Student: The target is a Bacteroidetes-Associated Carbohydrate-binding Often N-terminal family protein from Bacteroides: MKKSYLLLSFMFLLSVFFSCNNGILGDAKDTIGLKTREVLFMSDKDSIELQTSKGNDWWLSSIKTSDSIIVNRIIANQILKGEWFYVEKTGRKSLFIRVEPNLTGLERKFTVEIQDGNYFNSIDITQKAKE

The starting minibinder is: FNAEYDNSQPIDFKKLSREEKKKYVEAAEKLVERLERSVKKSYQKERFAEKVKQNIANLENVAKQIKGPDEKELKKRIEKLIEKLKKVYEEILQ

Backbone model:
Amino acid sequence: MKKSYLLLSFMFLLSVFFSCNNGILGDAKDTIGLKTREVLFMSDKDSIELQTSKGNDWWLSSIKTSDSIIVNRIIANQILKGEWFYVEKTGRKSLFIRVEPNLTGLERKFTVEIQDGNYFNSIDITQKAKE
Amino acid sequence: FNAEYDNSQPIDFKKLSREEKKKYVEAAEKLVERLERSVKKSYQKERFAEKVKQNIANLENVAKQIKGPDEKELKKRIEKLIEKLKKVYEEILQ
């Protein structure tokens, strides 16, 4: 029992260190500095606002689903959306993502791509099915 | 140009006001300038080339919607941007 507790504590500490993503945040080529790369939503309507640690006027580039790609068609536009998701650049370093309730009975996904010149970051969004 | 328009759909350029059309073209010009400055760095070349190609297709769709003689200047500005992006695309592939 005591040895198992110590092993679990040690593994938790290692997980925390590896979760820091030091390579990405310390990459001098990364002009955006997006810390969060994956978001898990449950089946209900939900939203999140994410921050970038740098900020050289990045923009929304595209959203990719399993079946399609939504491309930024108004080059300076701050919103990309589909039937069940809404993505907005809400500030120089802030990105807002909202999903509608998932009534499909299946897990569904999309990837948000943001761009600064020739450099790209992406966020993978997963929304669980009900229950 | 501001976030009032639904960017997830093809733009209906004819429904924009004169001022919105000007702002759209100005925003497009700023974006192309930023992409031109980025071409000499070799970061993610394949993804960058794909994005430039998407921007070309988007601007070609806008140019097709500009038909009136009173918008001839806006059309010329968009066509110039398309030409610039085609050169950026070629340079990336070198």

Where do they meet?

Tutor: The binder's N-terminal loop lies against target Ile74 and Leu80, and its first helix covers target Trp59 and Ile75. The following loop and second helix reach target Lys29, Asn118, Phe120 and Glu113. All structures and binding outcomes here are computed, not measured.

Student: Does swapping binder leucine 31 to methionine and serine 38 to threonine compromise recognition?

Tutor: No, predicted recognition improves, and this becomes the reference. Met31 keeps leucine's packing against target Trp59 and Ile75, while Thr38 adds a hydrogen bond to the target's Asn118 backbone. Either swap could be responsible.

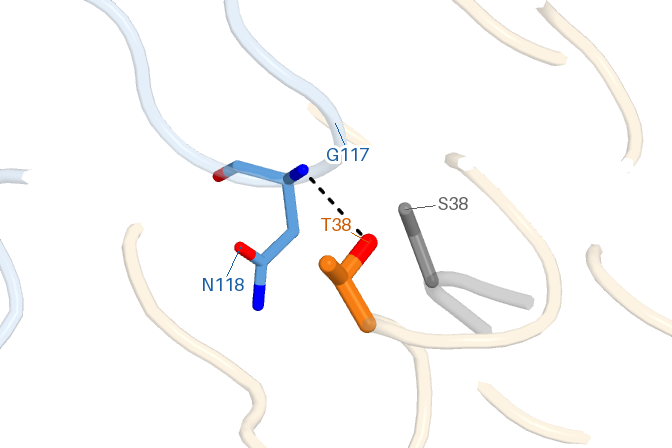
Serine 38 to threonine beside target Gly117 and Asn118, with the old side chain gray, the new orange and the target blue. Here and below, any dashes link polar atoms that lie close in one sampled model; the discussion ignores those that don't recur across predictions.

Student: What does tyrosine 43 to serine do to affinity?

Tutor: It sharply reduces predicted affinity, leaving no reliable pose. The tyrosine, in the loop between helices, rests against target Lys29 and Tyr119, which serine is probably too small to cover.

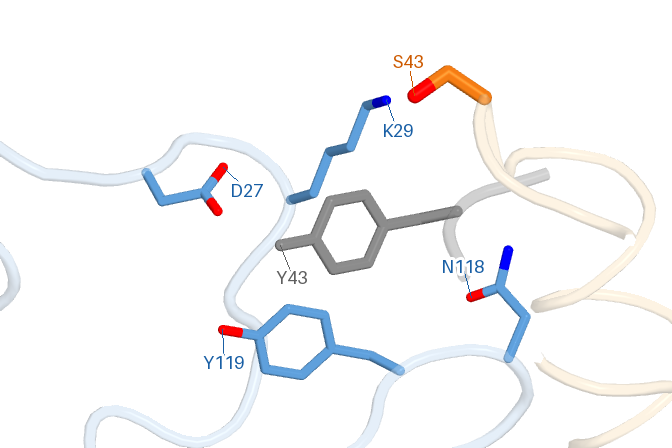
Tyrosine 43 to serine, overlaid near target Lys29 and Tyr119.

Student: Is arginine 47 to tyrosine an upgrade?

Tutor: No, it's a predicted sideways move, so the reference stays. This second-helix position trades its salt bridge with target Glu113 for a hydrogen bond and still touches target Phe120. The pose shifts, and binder Lys51 pairs with Glu113, perhaps compensating.

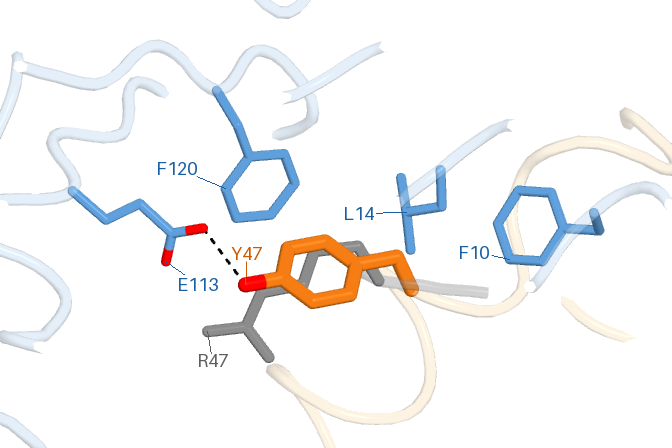
Arginine 47 to tyrosine near target Glu113 and Phe120.

Student: If built, would the tyrosine 43 to glutamine variant beat the reference?

Tutor: Probably not; it's predicted to fall far short, with no dependable placement. Glutamine is longer than serine, so the ring's broad face may be what suits target Lys29 and Tyr119.

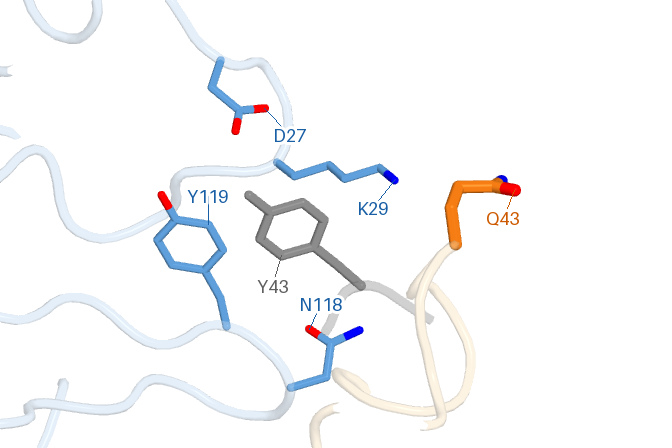
Tyrosine 43 to glutamine, overlaid near target Lys29 and Tyr119.

Student: Does arginine 47 to methionine compromise recognition?

Tutor: Yes, predicted recognition suffers. Methionine still touches target Phe120, but the salt bridge disappears and the pose moves. Since tyrosine holds level, a polar partner for target Glu113 seems useful.

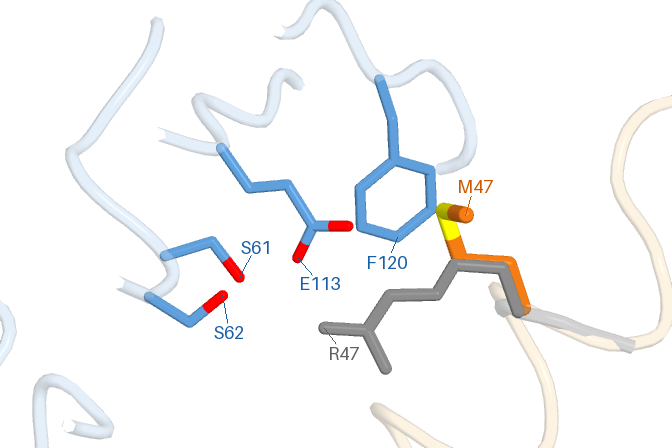
Arginine 47 to methionine near target Glu113 and Phe120.

Student: How do alanine 3 to histidine, asparagine 7 to tryptophan and alanine 27 to tyrosine affect affinity?

Tutor: Predicted affinity plunges, and no convincing complex emerges. The alanines touch target Ile79 and Ala76, respectively, while Asn7 hydrogen-bonds with target Arg73 and Ile79. Three bulkier residues may crowd this patch.

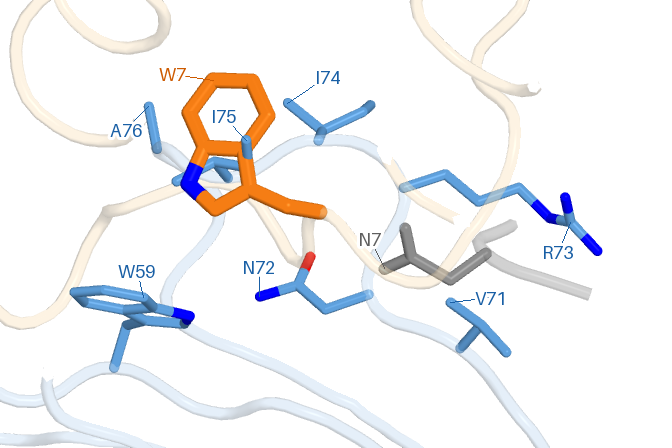
Asparagine 7 to tryptophan, overlaid near target Asn72, Arg73 and Ile74.

Student: Are asparagine 7 to tyrosine, tyrosine 43 to serine and asparagine 58 to glycine together an upgrade?

Tutor: No, they're a large predicted downgrade, without a reliable pose. Asn7 and second-helix Asn58 both contact target Arg73 in the reference, but Ser43 alone is already this damaging, so their roles stay unclear.

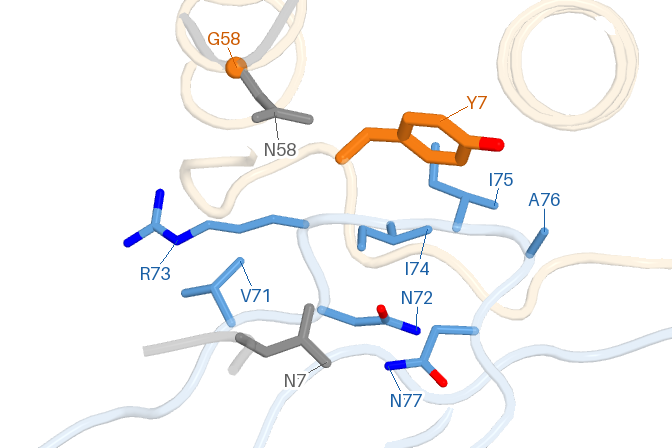
Asparagine 7 to tyrosine and asparagine 58 to glycine, overlaid near target Arg73.

Student: Would asparagine 7 to threonine with methionine 31 to tyrosine beat the reference?

Tutor: Probably not; modelled binding is far poorer, and the placement uncertain. Threonine may miss asparagine's bond to the target's Ile79 backbone, or tyrosine may crowd target Trp59 and Ile75.

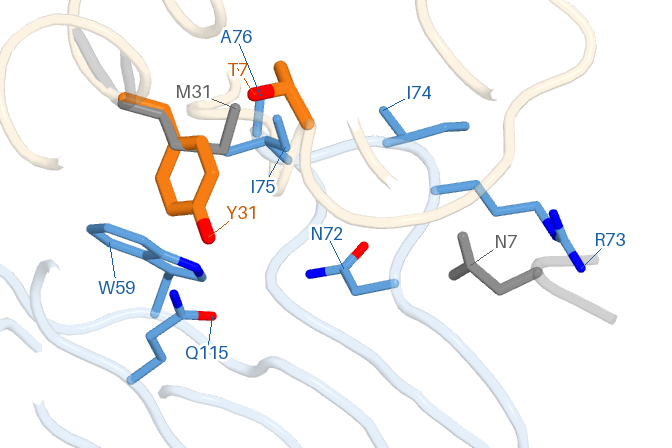
Asparagine 7 to threonine and methionine 31 to tyrosine, overlaid near target Trp59 and Arg73.

Student: Does alanine 3 to glycine compromise recognition?

Tutor: No, predicted recognition is about the same. Glycine only grazes target Asn77 and Ile79, so alanine's methyl packing against Ile79 seems dispensable. The reference stays.

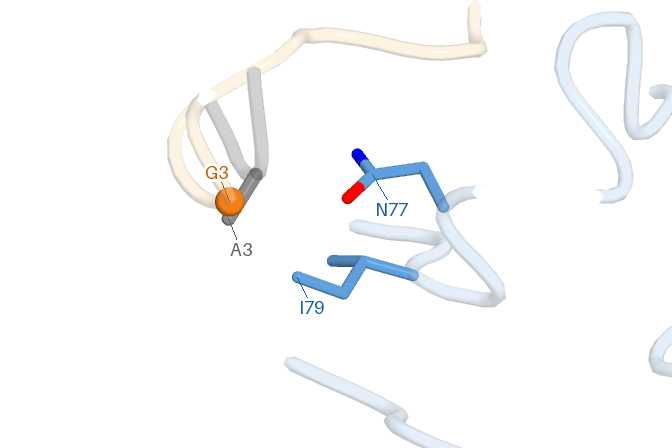
Alanine 3 to glycine beside target Asn77 and Ile79.

Student: What does serine 42 to tyrosine do to affinity?

Tutor: It greatly reduces predicted affinity. Serine brushes target Asn118 and tyrosine brushes target Gly26, which explains little. However, binder Gln44 and Lys51 lose hydrogen bonds to the target backbone, suggesting the ring disturbs the loop's seating.

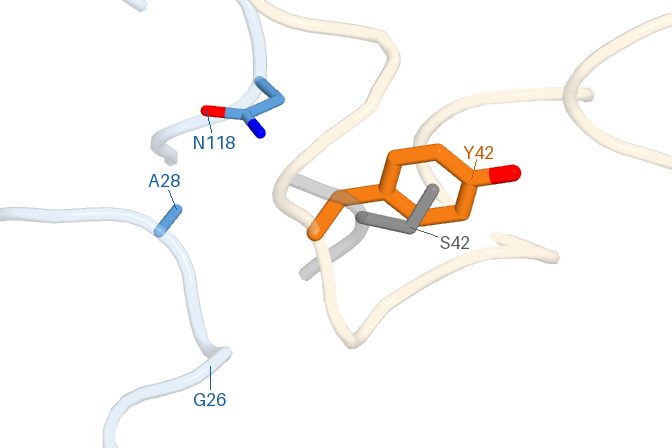
Serine 42 to tyrosine near target Gly26 and Asn118.

Student: Is glutamate 4 to asparagine an upgrade?

Tutor: No, it's a predicted tie, and isn't kept. Glutamate only skims target Lys81, and asparagine makes no lasting contact, so this charge apparently contributes little.

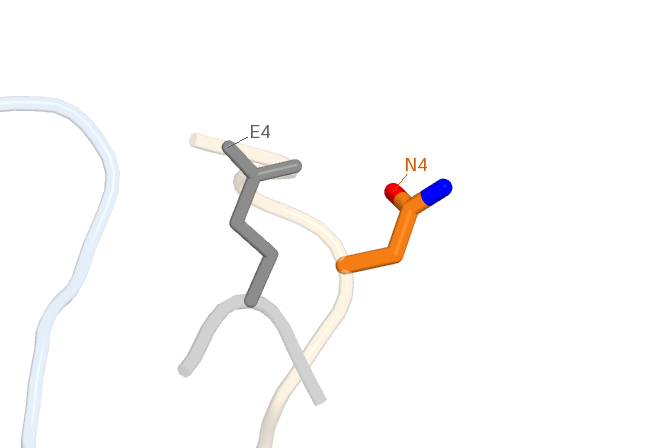
Glutamate 4 to asparagine, with no target residue close enough to draw.

Student: Would phenylalanine 1 to tryptophan with glutamine 44 to isoleucine beat the reference?

Tutor: Probably not; it's predicted to trail badly, with no trustworthy pose. Phe1 nestles against target Ile74 and Ala76, where tryptophan may be too large. Isoleucine's side chain also cannot replace Gln44's hydrogen bond to the target's Phe120 backbone.

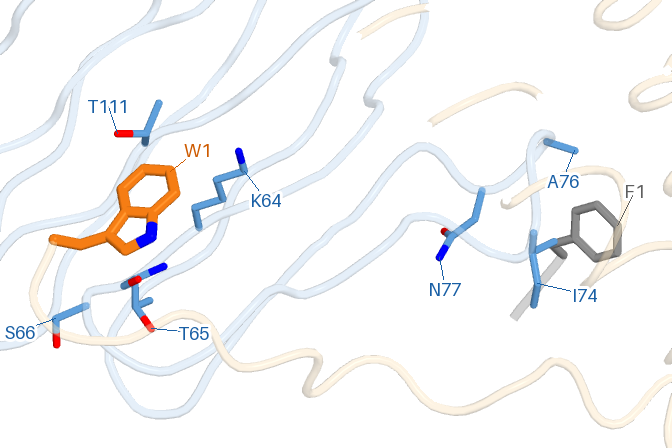
Phenylalanine 1 to tryptophan, overlaid near target Ile74 and Ala76.

Student: Does tyrosine 5 to isoleucine compromise recognition?

Tutor: No, predicted recognition improves, giving a new reference. Both loop residues lean on target Ile74, and binder Gln9 loses a backbone hydrogen bond, so the contacts don't explain the gain. Perhaps the compact hydrophobic side chain fits better.

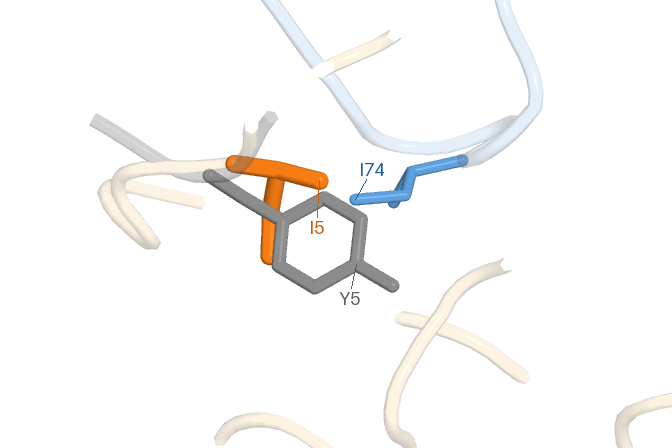
Tyrosine 5 to isoleucine beside target Ile74.

Student: How do glutamine 9 to serine, lysine 23 to phenylalanine and tyrosine 43 to serine affect affinity?

Tutor: Predicted affinity drops steeply, with no settled pose. Gln9 and Lys23 only graze target Arg73 and Ala76, respectively. Removing Tyr43 from target Lys29 is probably explanation enough.

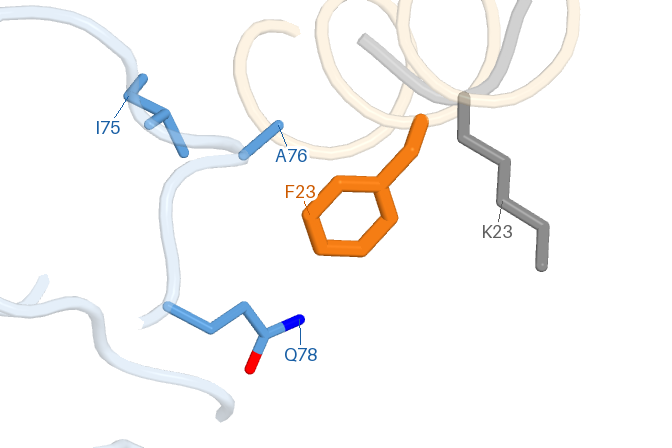
Lysine 23 to phenylalanine, overlaid near target Ile75 and Ala76.

Student: Are arginine 34 to lysine, phenylalanine 48 to methionine and lysine 51 to alanine together an upgrade?

Tutor: Yes, they're a predicted upgrade and form the new reference. In the first helix, Lys34 keeps the contact with target Trp59 and the salt bridge to Asp116, and adds Gly117. In the second, Met48 still meets target Asn118 and Phe120, while Ala51 touches Phe120 but gives up hydrogen bonds to Ser61. No single swap can take the credit.

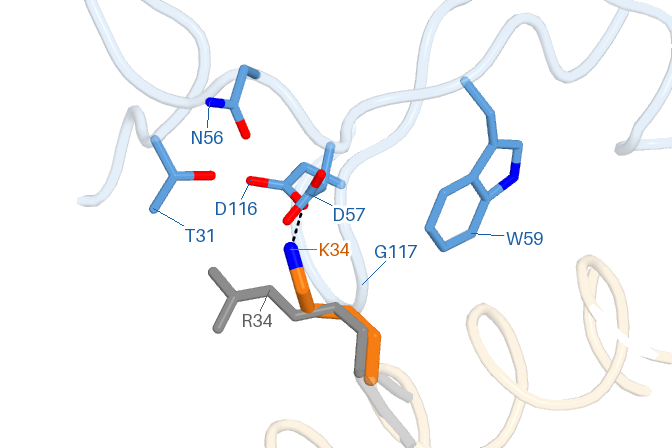
Arginine 34 to lysine near target Trp59, Asp116 and Gly117.

Student: Would tyrosine 43 to glutamine with glutamine 44 to histidine beat the reference?

Tutor: Probably not; predicted binding is much weaker. Position 43 leaves target Lys29 and Asn118 for Gly26, and His44 touches target Phe120 without bonding to its backbone. Gln43 could account for the drop alone.

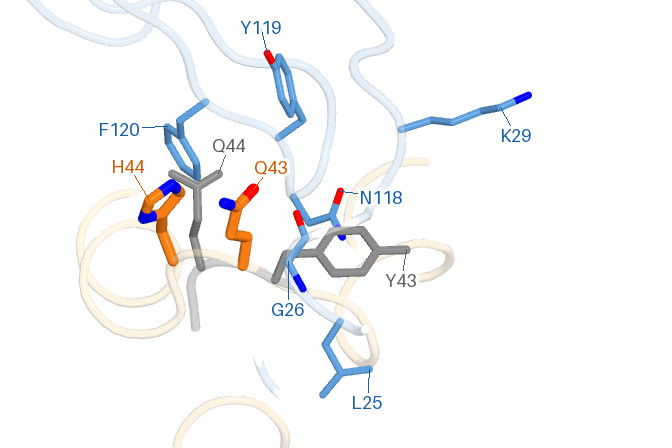
Tyrosine 43 to glutamine and glutamine 44 to histidine near target Gly26, Lys29 and Phe120.

Student: Do glutamate 4 to valine, serine 8 to threonine and methionine 31 to glutamine compromise recognition?

Tutor: Yes, predicted recognition weakens. Val4 makes no steady contact, and Thr8 moves from target Ile70 to Val71, losing a backbone bond to Arg73. Polar Gln31 may suit target Trp59 and Ile75 less well, though it still touches both. The pose shifts and binder Phe1 loses its packing, so the cause is unclear.

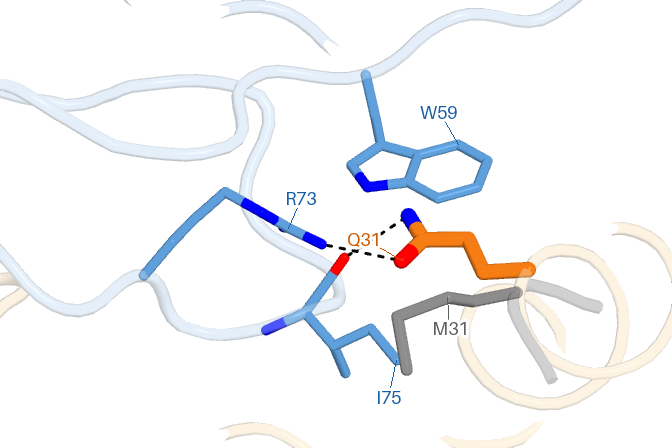
Methionine 31 to glutamine near target Trp59 and Ile75.

Student: What do alanine 3 to proline and lysine 41 to glutamate do to affinity?

Tutor: They reduce predicted affinity greatly. Position 3 loses its backbone hydrogen bond to target Lys81, possibly because proline lacks an amide hydrogen. Glu41 keeps its backbone bond to target Asn118, though the charge reversal could also matter.

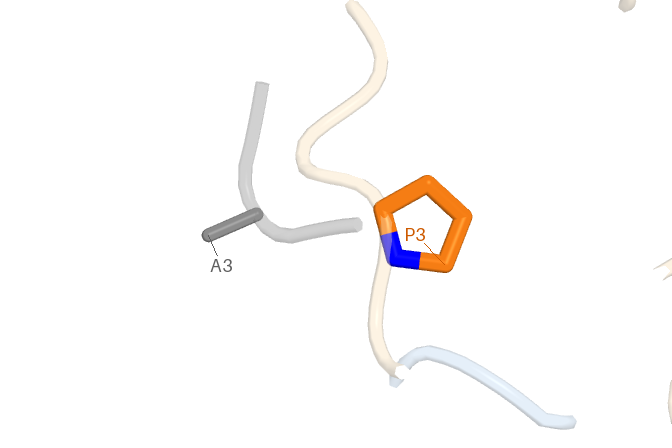
Alanine 3 to proline, with no target residue close enough to draw.

Student: Which design comes out best?

Tutor: The one carrying Ile5, Met31, Lys34, Thr38, Met48 and Ala51, which has a confidently modelled interface and is predicted to bind far better than the start: FNAEIDNSQPIDFKKLSREEKKKYVEAAEKMVEKLERTVKKSYQKERMAEAVKQNIANLENVAKQIKGPDEKELKKRIEKLIEKLKKVYEEILQ

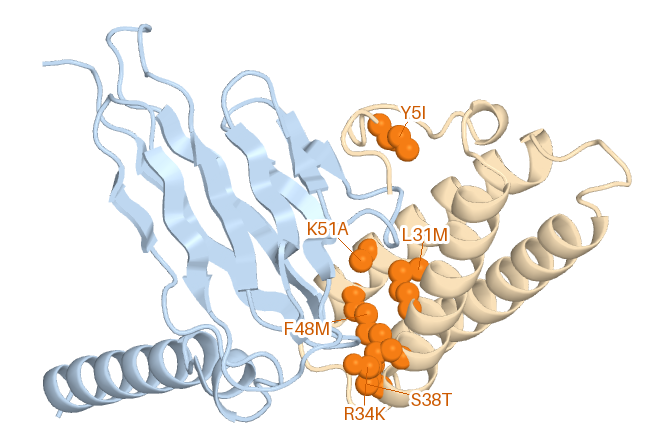
The final complex, with the target pale blue, the binder pale orange and changed side chains as orange spheres.

Student: What does this target want from a binder?

Tutor: The predictions favor tyrosine at binder position 43 against target Lys29, a polar partner at 47 for target Glu113, and isoleucine over tyrosine at 5 against target Ile74.

With support only from combined swaps, they favor hydrophobic Met31 over target Trp59 and Ile75, positive Lys34 by Asp116, hydrogen-bonding Thr38 at Asn118, and nonpolar Met48 and Ala51 against Phe120. Binder Phe1, Asn7, Ser8 and Gln44 also carry the modelled interface and look worth keeping.

They disfavor serine or glutamine at 43, tyrosine at 42 and methionine at 47. Less certainly, they discourage proline at 3 and added bulk at 1, 3, 7 or 27.